Designing a minibinder for a bacterial DNA repair methyltransferase

A tyrosine on a surface helix, flanked by lysines and hydrophobic side chains, marks this site on bacterial methylated-DNA--[protein]-cysteine S-methyltransferase. The binder is a helical protein of 78 residues. All structures here are predicted, and each mutation's effect is inferred from those predictions, not measured.

Target sequence: MKSNFKTKVYKICSYIPKGKVATYGQLAKLAGKSKAARAVGVFMKNNPDAPIVPCHRVVASDGKLIGYSGVGGIAQKKKMLIDEGVSFKNNKVDLSRSQWIK

Starting binder: SRPRRILERLIRRIERAADDPEEAERAIESALYRLGSVNSEIAVEVLIAADDILTRFEENGEDVSKLREAVKEFAERQ

Co-folded model of the target and the binder:
Amino acid sequence: MKSNFKTKVYKICSYIPKGKVATYGQLAKLAGKSKAARAVGVFMKNNPDAPIVPCHRVVASDGKLIGYSGVGGIAQKKKMLIDEGVSFKNNKVDLSRSQWIK
Amino acid sequence: SRPRRILERLIRRIERAADDPEEAERAIESALYRLGSVNSEIAVEVLIAADDILTRFEENGEDVSKLREAVKEFAERQ
């Protein structure tokens, strides 16, 4: 049975390595619907398995932290990313150093 | 392309080993080793295909923890 789009997004998200991030648009494209970044954002907001499905590793296309559905909100998301080794520049994730799948 | 051909062979081997976890393990491990680091589209196809198969084995009570780690290490190399 093939995975649907939502399931694919969560599966791909689950493989984002510690110390790396992906963008909402990147996940949408990889899951097969390149124009569906907003839907991916909703999926991340409604993630029932944070942080096992690591939605904190998903960021905006410019590296901005939009939100975090887990305990502690955006402040915790930033802390988790820093602790995992994600690089920040100008208060945004430095995608040139920390983006998964080049 | 070579990575595409390897992926296609992995899928065929997995389909033939639908109820044979040992053969599926060999197919997945061989493909992960041969592919090494690939472009994003092929890496994602490999990850989704492997994850789907491992999920089915877990639902059937199989212990696939070793394979889960191998797939995770592959993702980390990308």
């Amino acid at each position: 049975m093939k995975s649907n789009f939502k399931t694919k997004v969560y599966k791909i998200c689950s493989y984002i390595p510690k110390g790396k991030v992906a963008t909402y648009g990147q996940l949408a494209k990889l899951a097969g619907k390149s124009k569906a970044a907003r839907a991916v954002g909703v999926f991340m907001k409604n993630n029932p398995d944070a942080p096992i499905v690591p939605c904190h590793r998903v960021v905006a296309s410019d590296g901005k932290l939009i939100g975090y559905s887990g305990v502690g909100g955006i402040a915790q998301k930033k802390k988790m990313l820093i602790d995992e080794g994600v690089s920040f520049k100008n208060n945004k994730v430095d995608l040139s150093r920390s983006q998964w799948i080049k | 392309s070579r990575p595409r051909r390897i992926l296609e062979r992995l899928i065929r081997r997995i389909e033939r080993a639908a109820d044979d976890p040992e053969e599926a393990e060999r197919a997945i491990e061989s493909a992960l080793y041969r592919l090494g680091s690939v472009n994003s589209e092929i890496a994602v196809e490999v990850l989704i295909a492997a994850d789907d198969i491992l999920t089915r084995f877990e639902e059937n009570g199989e212990d696939v923890s070793k394979l889960r780690e191998a797939v995770k290490e592959f993702a980390e190399r990308q």

At the start, the binder's third helix lays Val44, Leu47 and Ile48 across the target's Lys8, Ile12, Tyr15, Leu30 and Trp100, while its Asp51 and Asp52 pair with target Lys11. The fourth helix also meets target Tyr15. Every mutation is in the binder, and each variant is compared with the baseline, the best design so far.

What happens with R68V, in the fourth helix? The variant ranks far lower. Binder Arg68 hydrogen-bonds to target Tyr15, and with valine the binder has no reliable placement. The starting pose may depend on the reach and polarity of arginine.

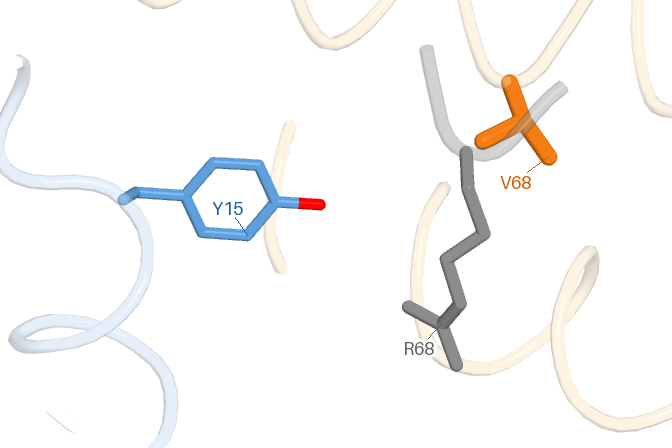
R68V is shown by target Tyr15, with the old side chain gray, the new one orange and the target blue. Only one of the repeated predictions is pictured each time, with dashes for its possible hydrogen bonds; the discussion ignores those that don't recur across predictions.

Does E62Y, in a loop, make a difference? The ranking is about the same, and the baseline stays. Neither glutamate nor tyrosine keeps contact with the target, which probably explains the tolerance.

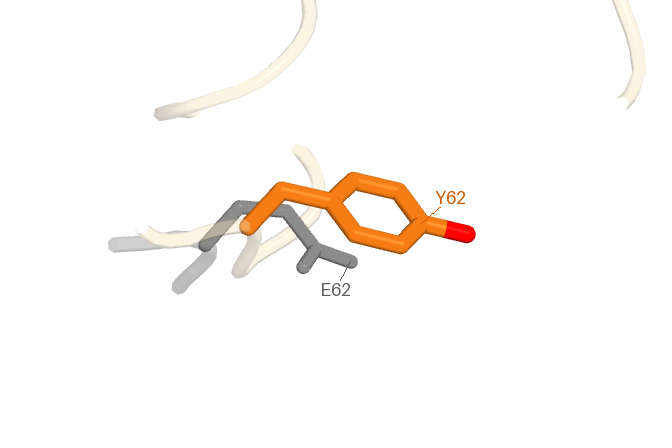
E62Y is shown with no target residue near enough to draw.

How do S40I, R68W and Q78V fare together? The modelled interaction gets much weaker. The binder's loop residues Ser40 and Gln78 rest against target Ile101 in the baseline, but the variant's position is uncertain. Losing binder Arg68 again could contribute, though the mutations cannot be separated.

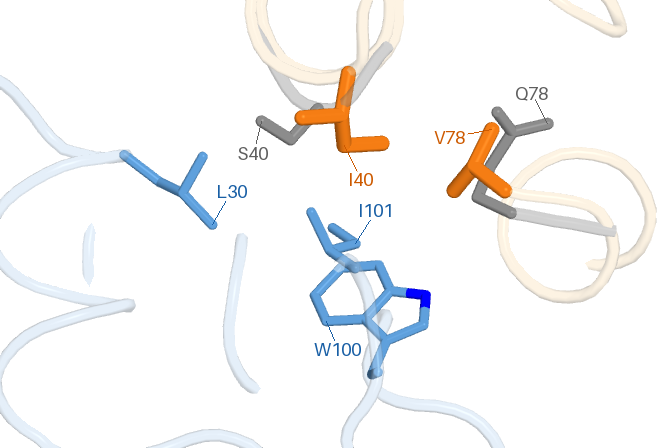
Q78V and S40I appear with target Leu30, Trp100 and Ile101.

What about D51R, in the third helix? It ranks far lower. Binder Asp51 forms a salt bridge with target Lys11 and a hydrogen bond with target Tyr15. Arginine yields no dependable pose, plausibly because it puts a long, positive side chain beside a lysine.

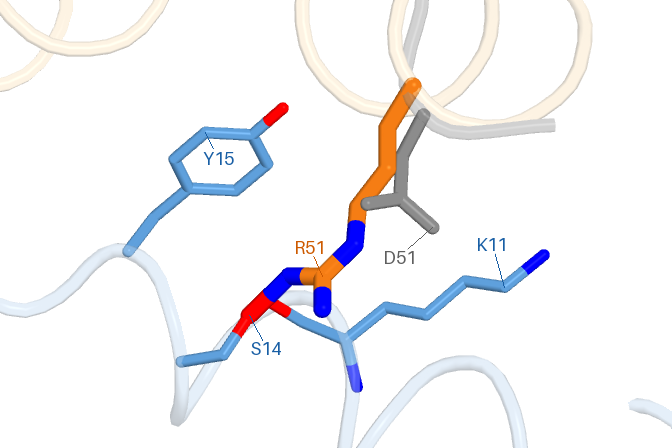
D51R appears with target Lys11, Ser14 and Tyr15.

What comes of combining I48L, R56N and A75K? The modelled interaction gets stronger, and this variant becomes the baseline. Where binder Ile48 met target Lys8 and Ile12, leucine meets Lys11, Ile12 and Tyr15. Binder Lys75 keeps alanine's contact with target Tyr15 but loses its backbone hydrogen bond to target Trp100, and position 56 has no lasting contact either way.

The pose also shifts. Binder Val38 now lies against target Trp100 and makes a backbone hydrogen bond to it, while binder Val44 reaches target Tyr15. The binder's Arg68 and Val71 release that tyrosine, and its Leu47 leaves the tryptophan. Leucine's shape may suit the patch better, but no single mutation can take the credit.

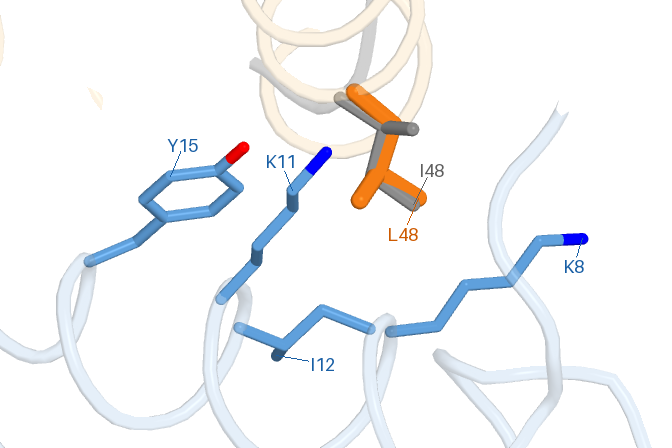
I48L appears with target Lys8, Lys11, Ile12 and Tyr15.

Where do I11A, E29F and N39T leave the design? It falls far down the ranking, with no settled pose. The binder's Ile11 and Glu29, in its first and second helices, have no stable target contact, and its loop residue Asn39 only grazes target Trp100 and Ile101. The contacts explain little, so the binder's own fold may be disturbed.

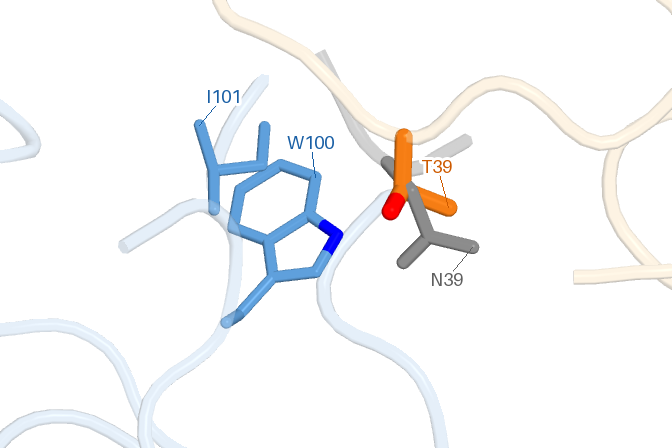
N39T appears with target Trp100 and Ile101.

What does L54T do in the third helix? It greatly weakens the modelled interaction and leaves the binder's placement unclear. Binder Leu54 has no regular partner on the target, so lost contacts are no explanation. A small, polar, beta-branched residue may support the helical bundle less well.

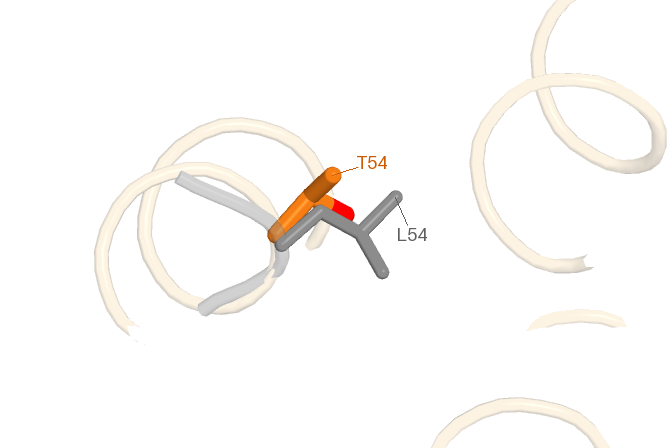
L54T is laid onto the earlier design's pose, with no target residue near enough to draw.

How does D51S compare? This variant ranks far lower and cannot be placed with confidence. In the baseline, binder Asp51 lies against target Lys11 and Tyr15 and hydrogen-bonds to the tyrosine. Serine is polar but shorter and neutral, so together with the arginine result, this suggests that aspartate's charge and reach matter.

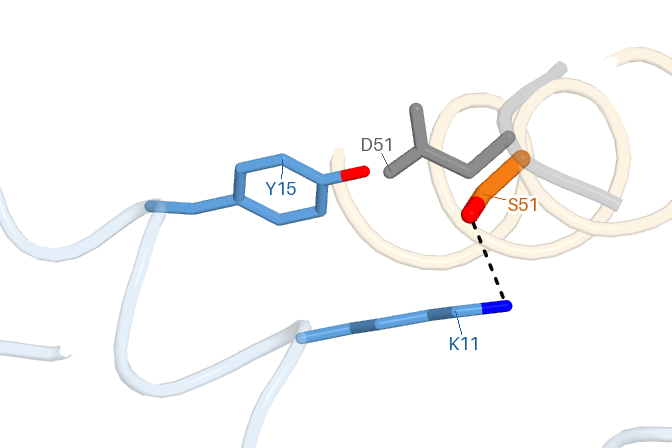
D51S appears with target Lys11 and Tyr15.

And I53V, in the same helix? It ranks higher and joins the baseline. Neither side chain consistently touches the target, so the contacts do not explain the gain. Removing one carbon may adjust how the binder's helices fit together.

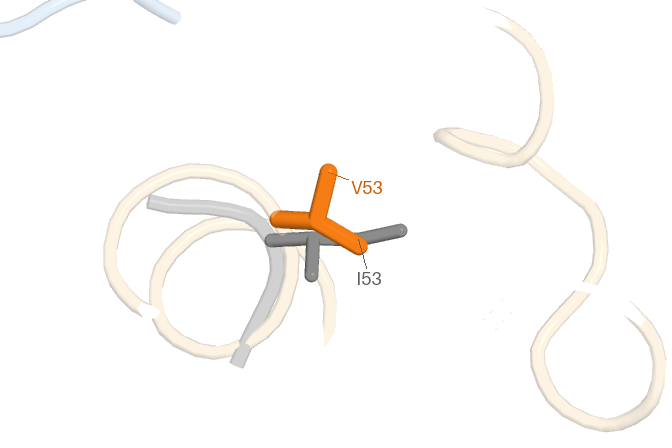
I53V is shown with no target residue near enough to draw.

What follows from L47V, D51Y and Q78D? The modelled interaction becomes far weaker. In the baseline, the binder's Leu47 and Asp51 both touch and hydrogen-bond to target Tyr15, the former by a backbone bond, and its Gln78 bonds to the backbone of target Lys18. No trustworthy pose remains. Replacing the aspartate is a likely cause, although the other mutations may contribute.

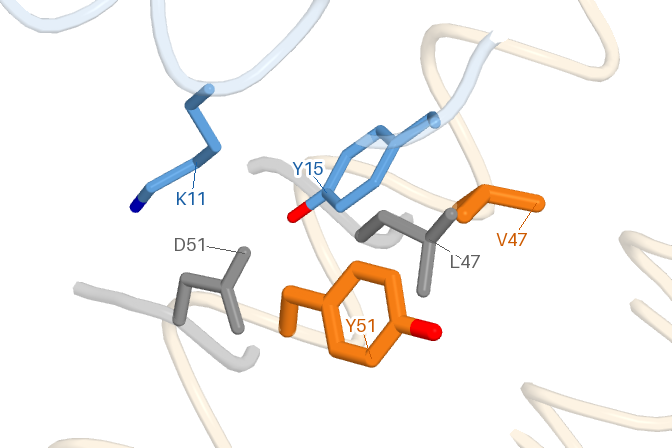
D51Y and L47V appear with target Lys11 and Tyr15.

Does K75I, in the fourth helix, move the ranking? It stays roughly level, so lysine is kept. Both side chains rest against target Tyr15, suggesting that this contact needs no charge. Binder Asp51 trades its hydrogen bond to that tyrosine for a salt bridge with target Lys11, binder Val44 leaves the tyrosine, and binder Val38 reaches target Pro17.

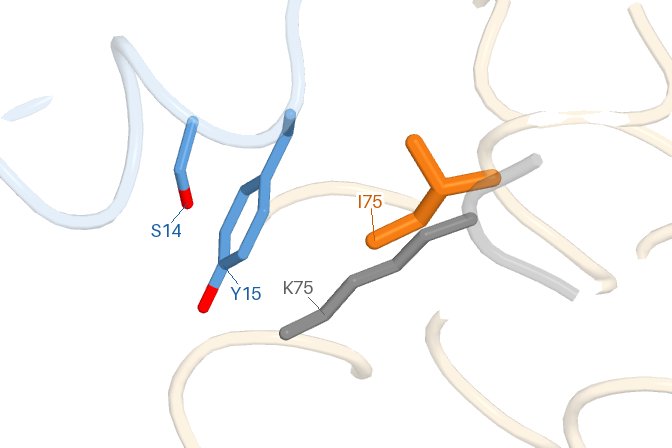
K75I appears with target Ser14 and Tyr15.

What is the effect of V38I, in the loop before the third helix? The modelled interaction gets weaker. Isoleucine keeps valine's packing and backbone hydrogen bond with target Trp100 and also touches target Tyr15, while binder Gln78 reaches target Pro17. These additions do not explain the drop, and they show that more contact need not rank higher.

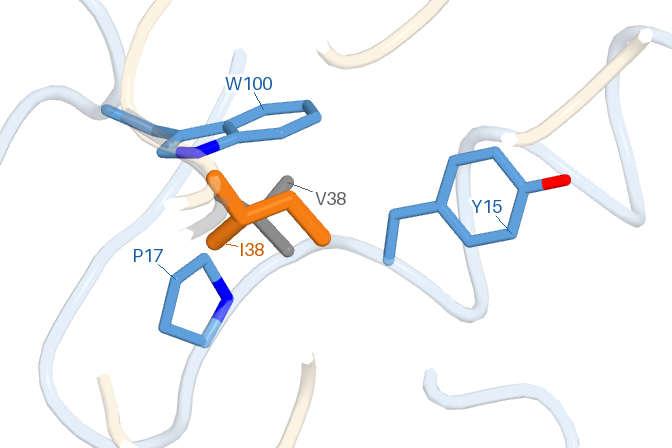
V38I appears with target Tyr15, Pro17 and Trp100.

How does the design respond to L48M? It ranks much lower. Methionine retains leucine's contacts with target Lys11 and Tyr15 and adds a backbone hydrogen bond to the tyrosine, but it touches target Lys8 in place of Ile12. Binder Asp52 also loses its hydrogen bond to target Ser3. Branched leucine may fill the hydrophobic patch better than a flexible, unbranched chain.

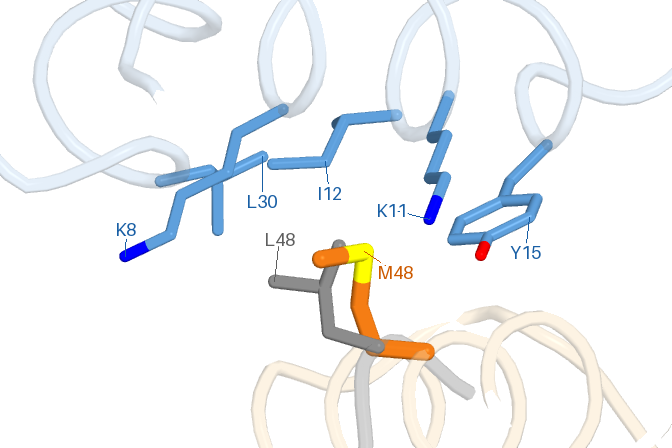
L48M appears with target Lys8, Lys11, Ile12, Tyr15 and Leu30.

What if L48A, D52N and N56G come together? The modelled interaction weakens sharply, and no clear pose emerges. Alanine lacks the bulk that binder Leu48 sets against target Lys11, Ile12 and Tyr15, and asparagine lacks the charge that binder Asp52 offers that lysine. Binder Asn56 only brushes target Met1, but glycine may loosen the helix. Any of these could contribute.

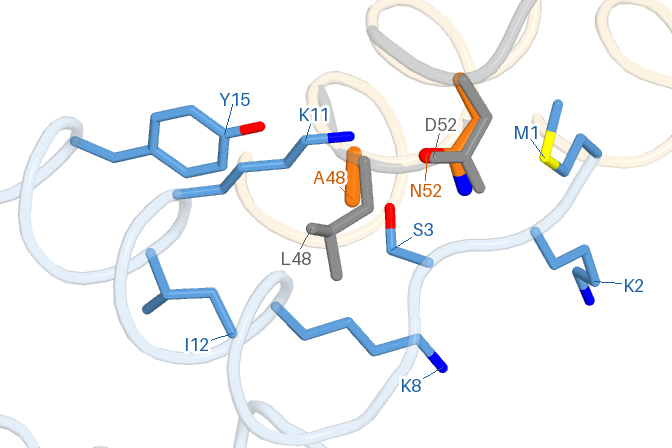
L48A and D52N are laid onto the earlier design's pose, near target Ser3, Lys11, Ile12 and Tyr15.

Where does a variant with N39L, E41H and D52M land? It ranks far below the baseline, with its placement unresolved. Binder Asn39 hardly meets the target, but binder Glu41 pairs with target Lys29 and touches Leu30, while binder Asp52 bonds to target Ser3 and Lys11. Removing acids that face lysines is a plausible cause, though neither is tested alone.

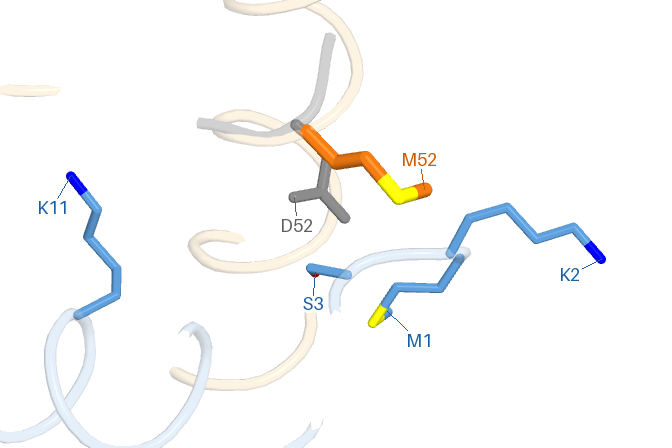
D52M appears with target Met1, Lys2, Ser3 and Lys11.

What does V44P bring to the third helix? The result is a much weaker modelled interaction. Binder Val44 nestles among target Ile12, Tyr15, Leu30 and Trp100, whereas the proline variant finds no convincing position. Proline lacks a backbone amide hydrogen and may distort the helix at this hydrophobic patch.

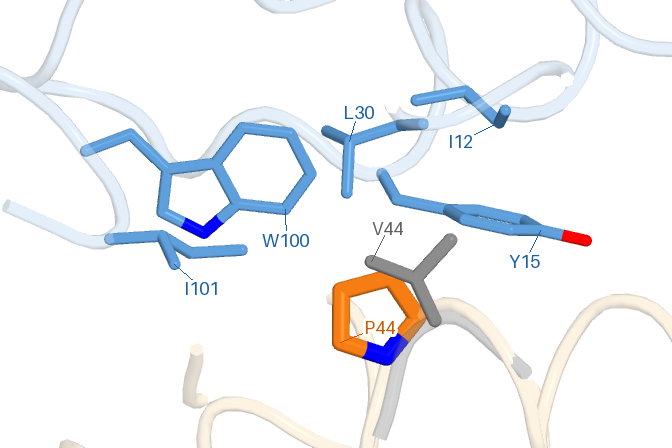
V44P is laid onto the earlier design's pose, near target Ile12, Tyr15, Leu30 and Trp100.

How does T55E fare, further along that helix? It ranks higher and becomes the baseline. Threonine has no persistent target contact, while glutamate forms a salt bridge with target Lys11. Binder Glu15 also gains one with target Lys2. The longer, negative side chain probably complements this positive surface.

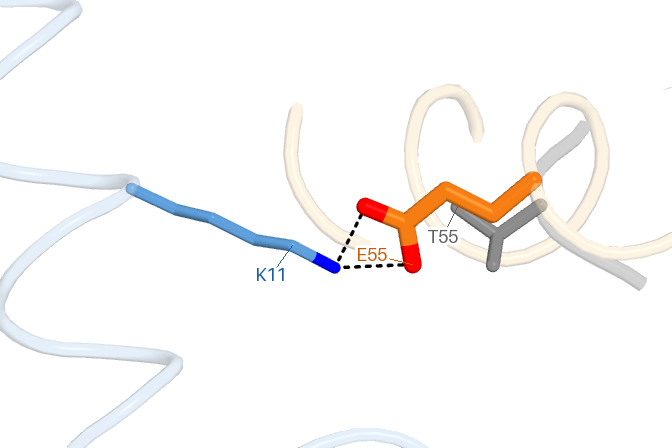
T55E appears with target Lys11.

The best design overall carries I48L, I53V, T55E, R56N and A75K. It ranks far higher than the start, and its interface is predicted with confidence.

Final binder: SRPRRILERLIRRIERAADDPEEAERAIESALYRLGSVNSEIAVEVLLAADDVLENFEENGEDVSKLREAVKEFKERQ

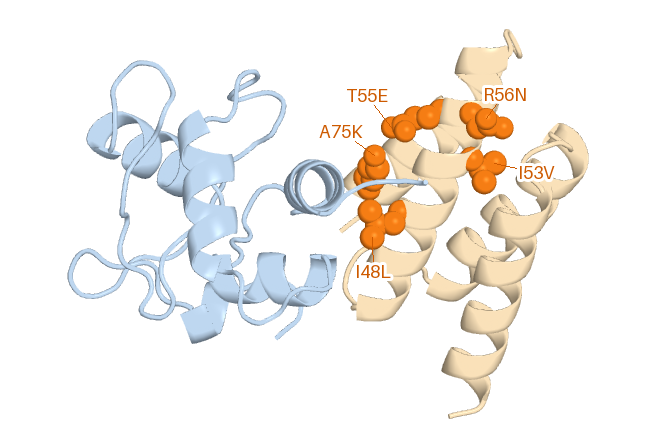
The final complex shows the target in pale blue, the binder in pale orange and the side chains that differ from the start as orange spheres.

The predictions favor a binder helix with a hydrophobic middle and acidic flanks. The binder's Val44, Leu47 and Leu48 gather around target Tyr15, with Val44 and Leu48 also covering target Ile12. Binder position 75 meets the tyrosine with either lysine or isoleucine, and valine is preferred to isoleucine at binder position 38, beside target Trp100. Among the binder's acids, Asp51 hydrogen-bonds to target Tyr15, Asp52 and Glu55 pair with target Lys11, and Glu41 and Glu15 reach target Lys29 and Lys2, respectively.

The predictions disfavor replacing binder Asp51, combinations that strip acids facing the target's lysines, methionine at binder position 48 and proline at 44. They also suggest care with residues off the final interface: in the binder, keep Leu54, prefer Val53, and be cautious about replacing Arg68.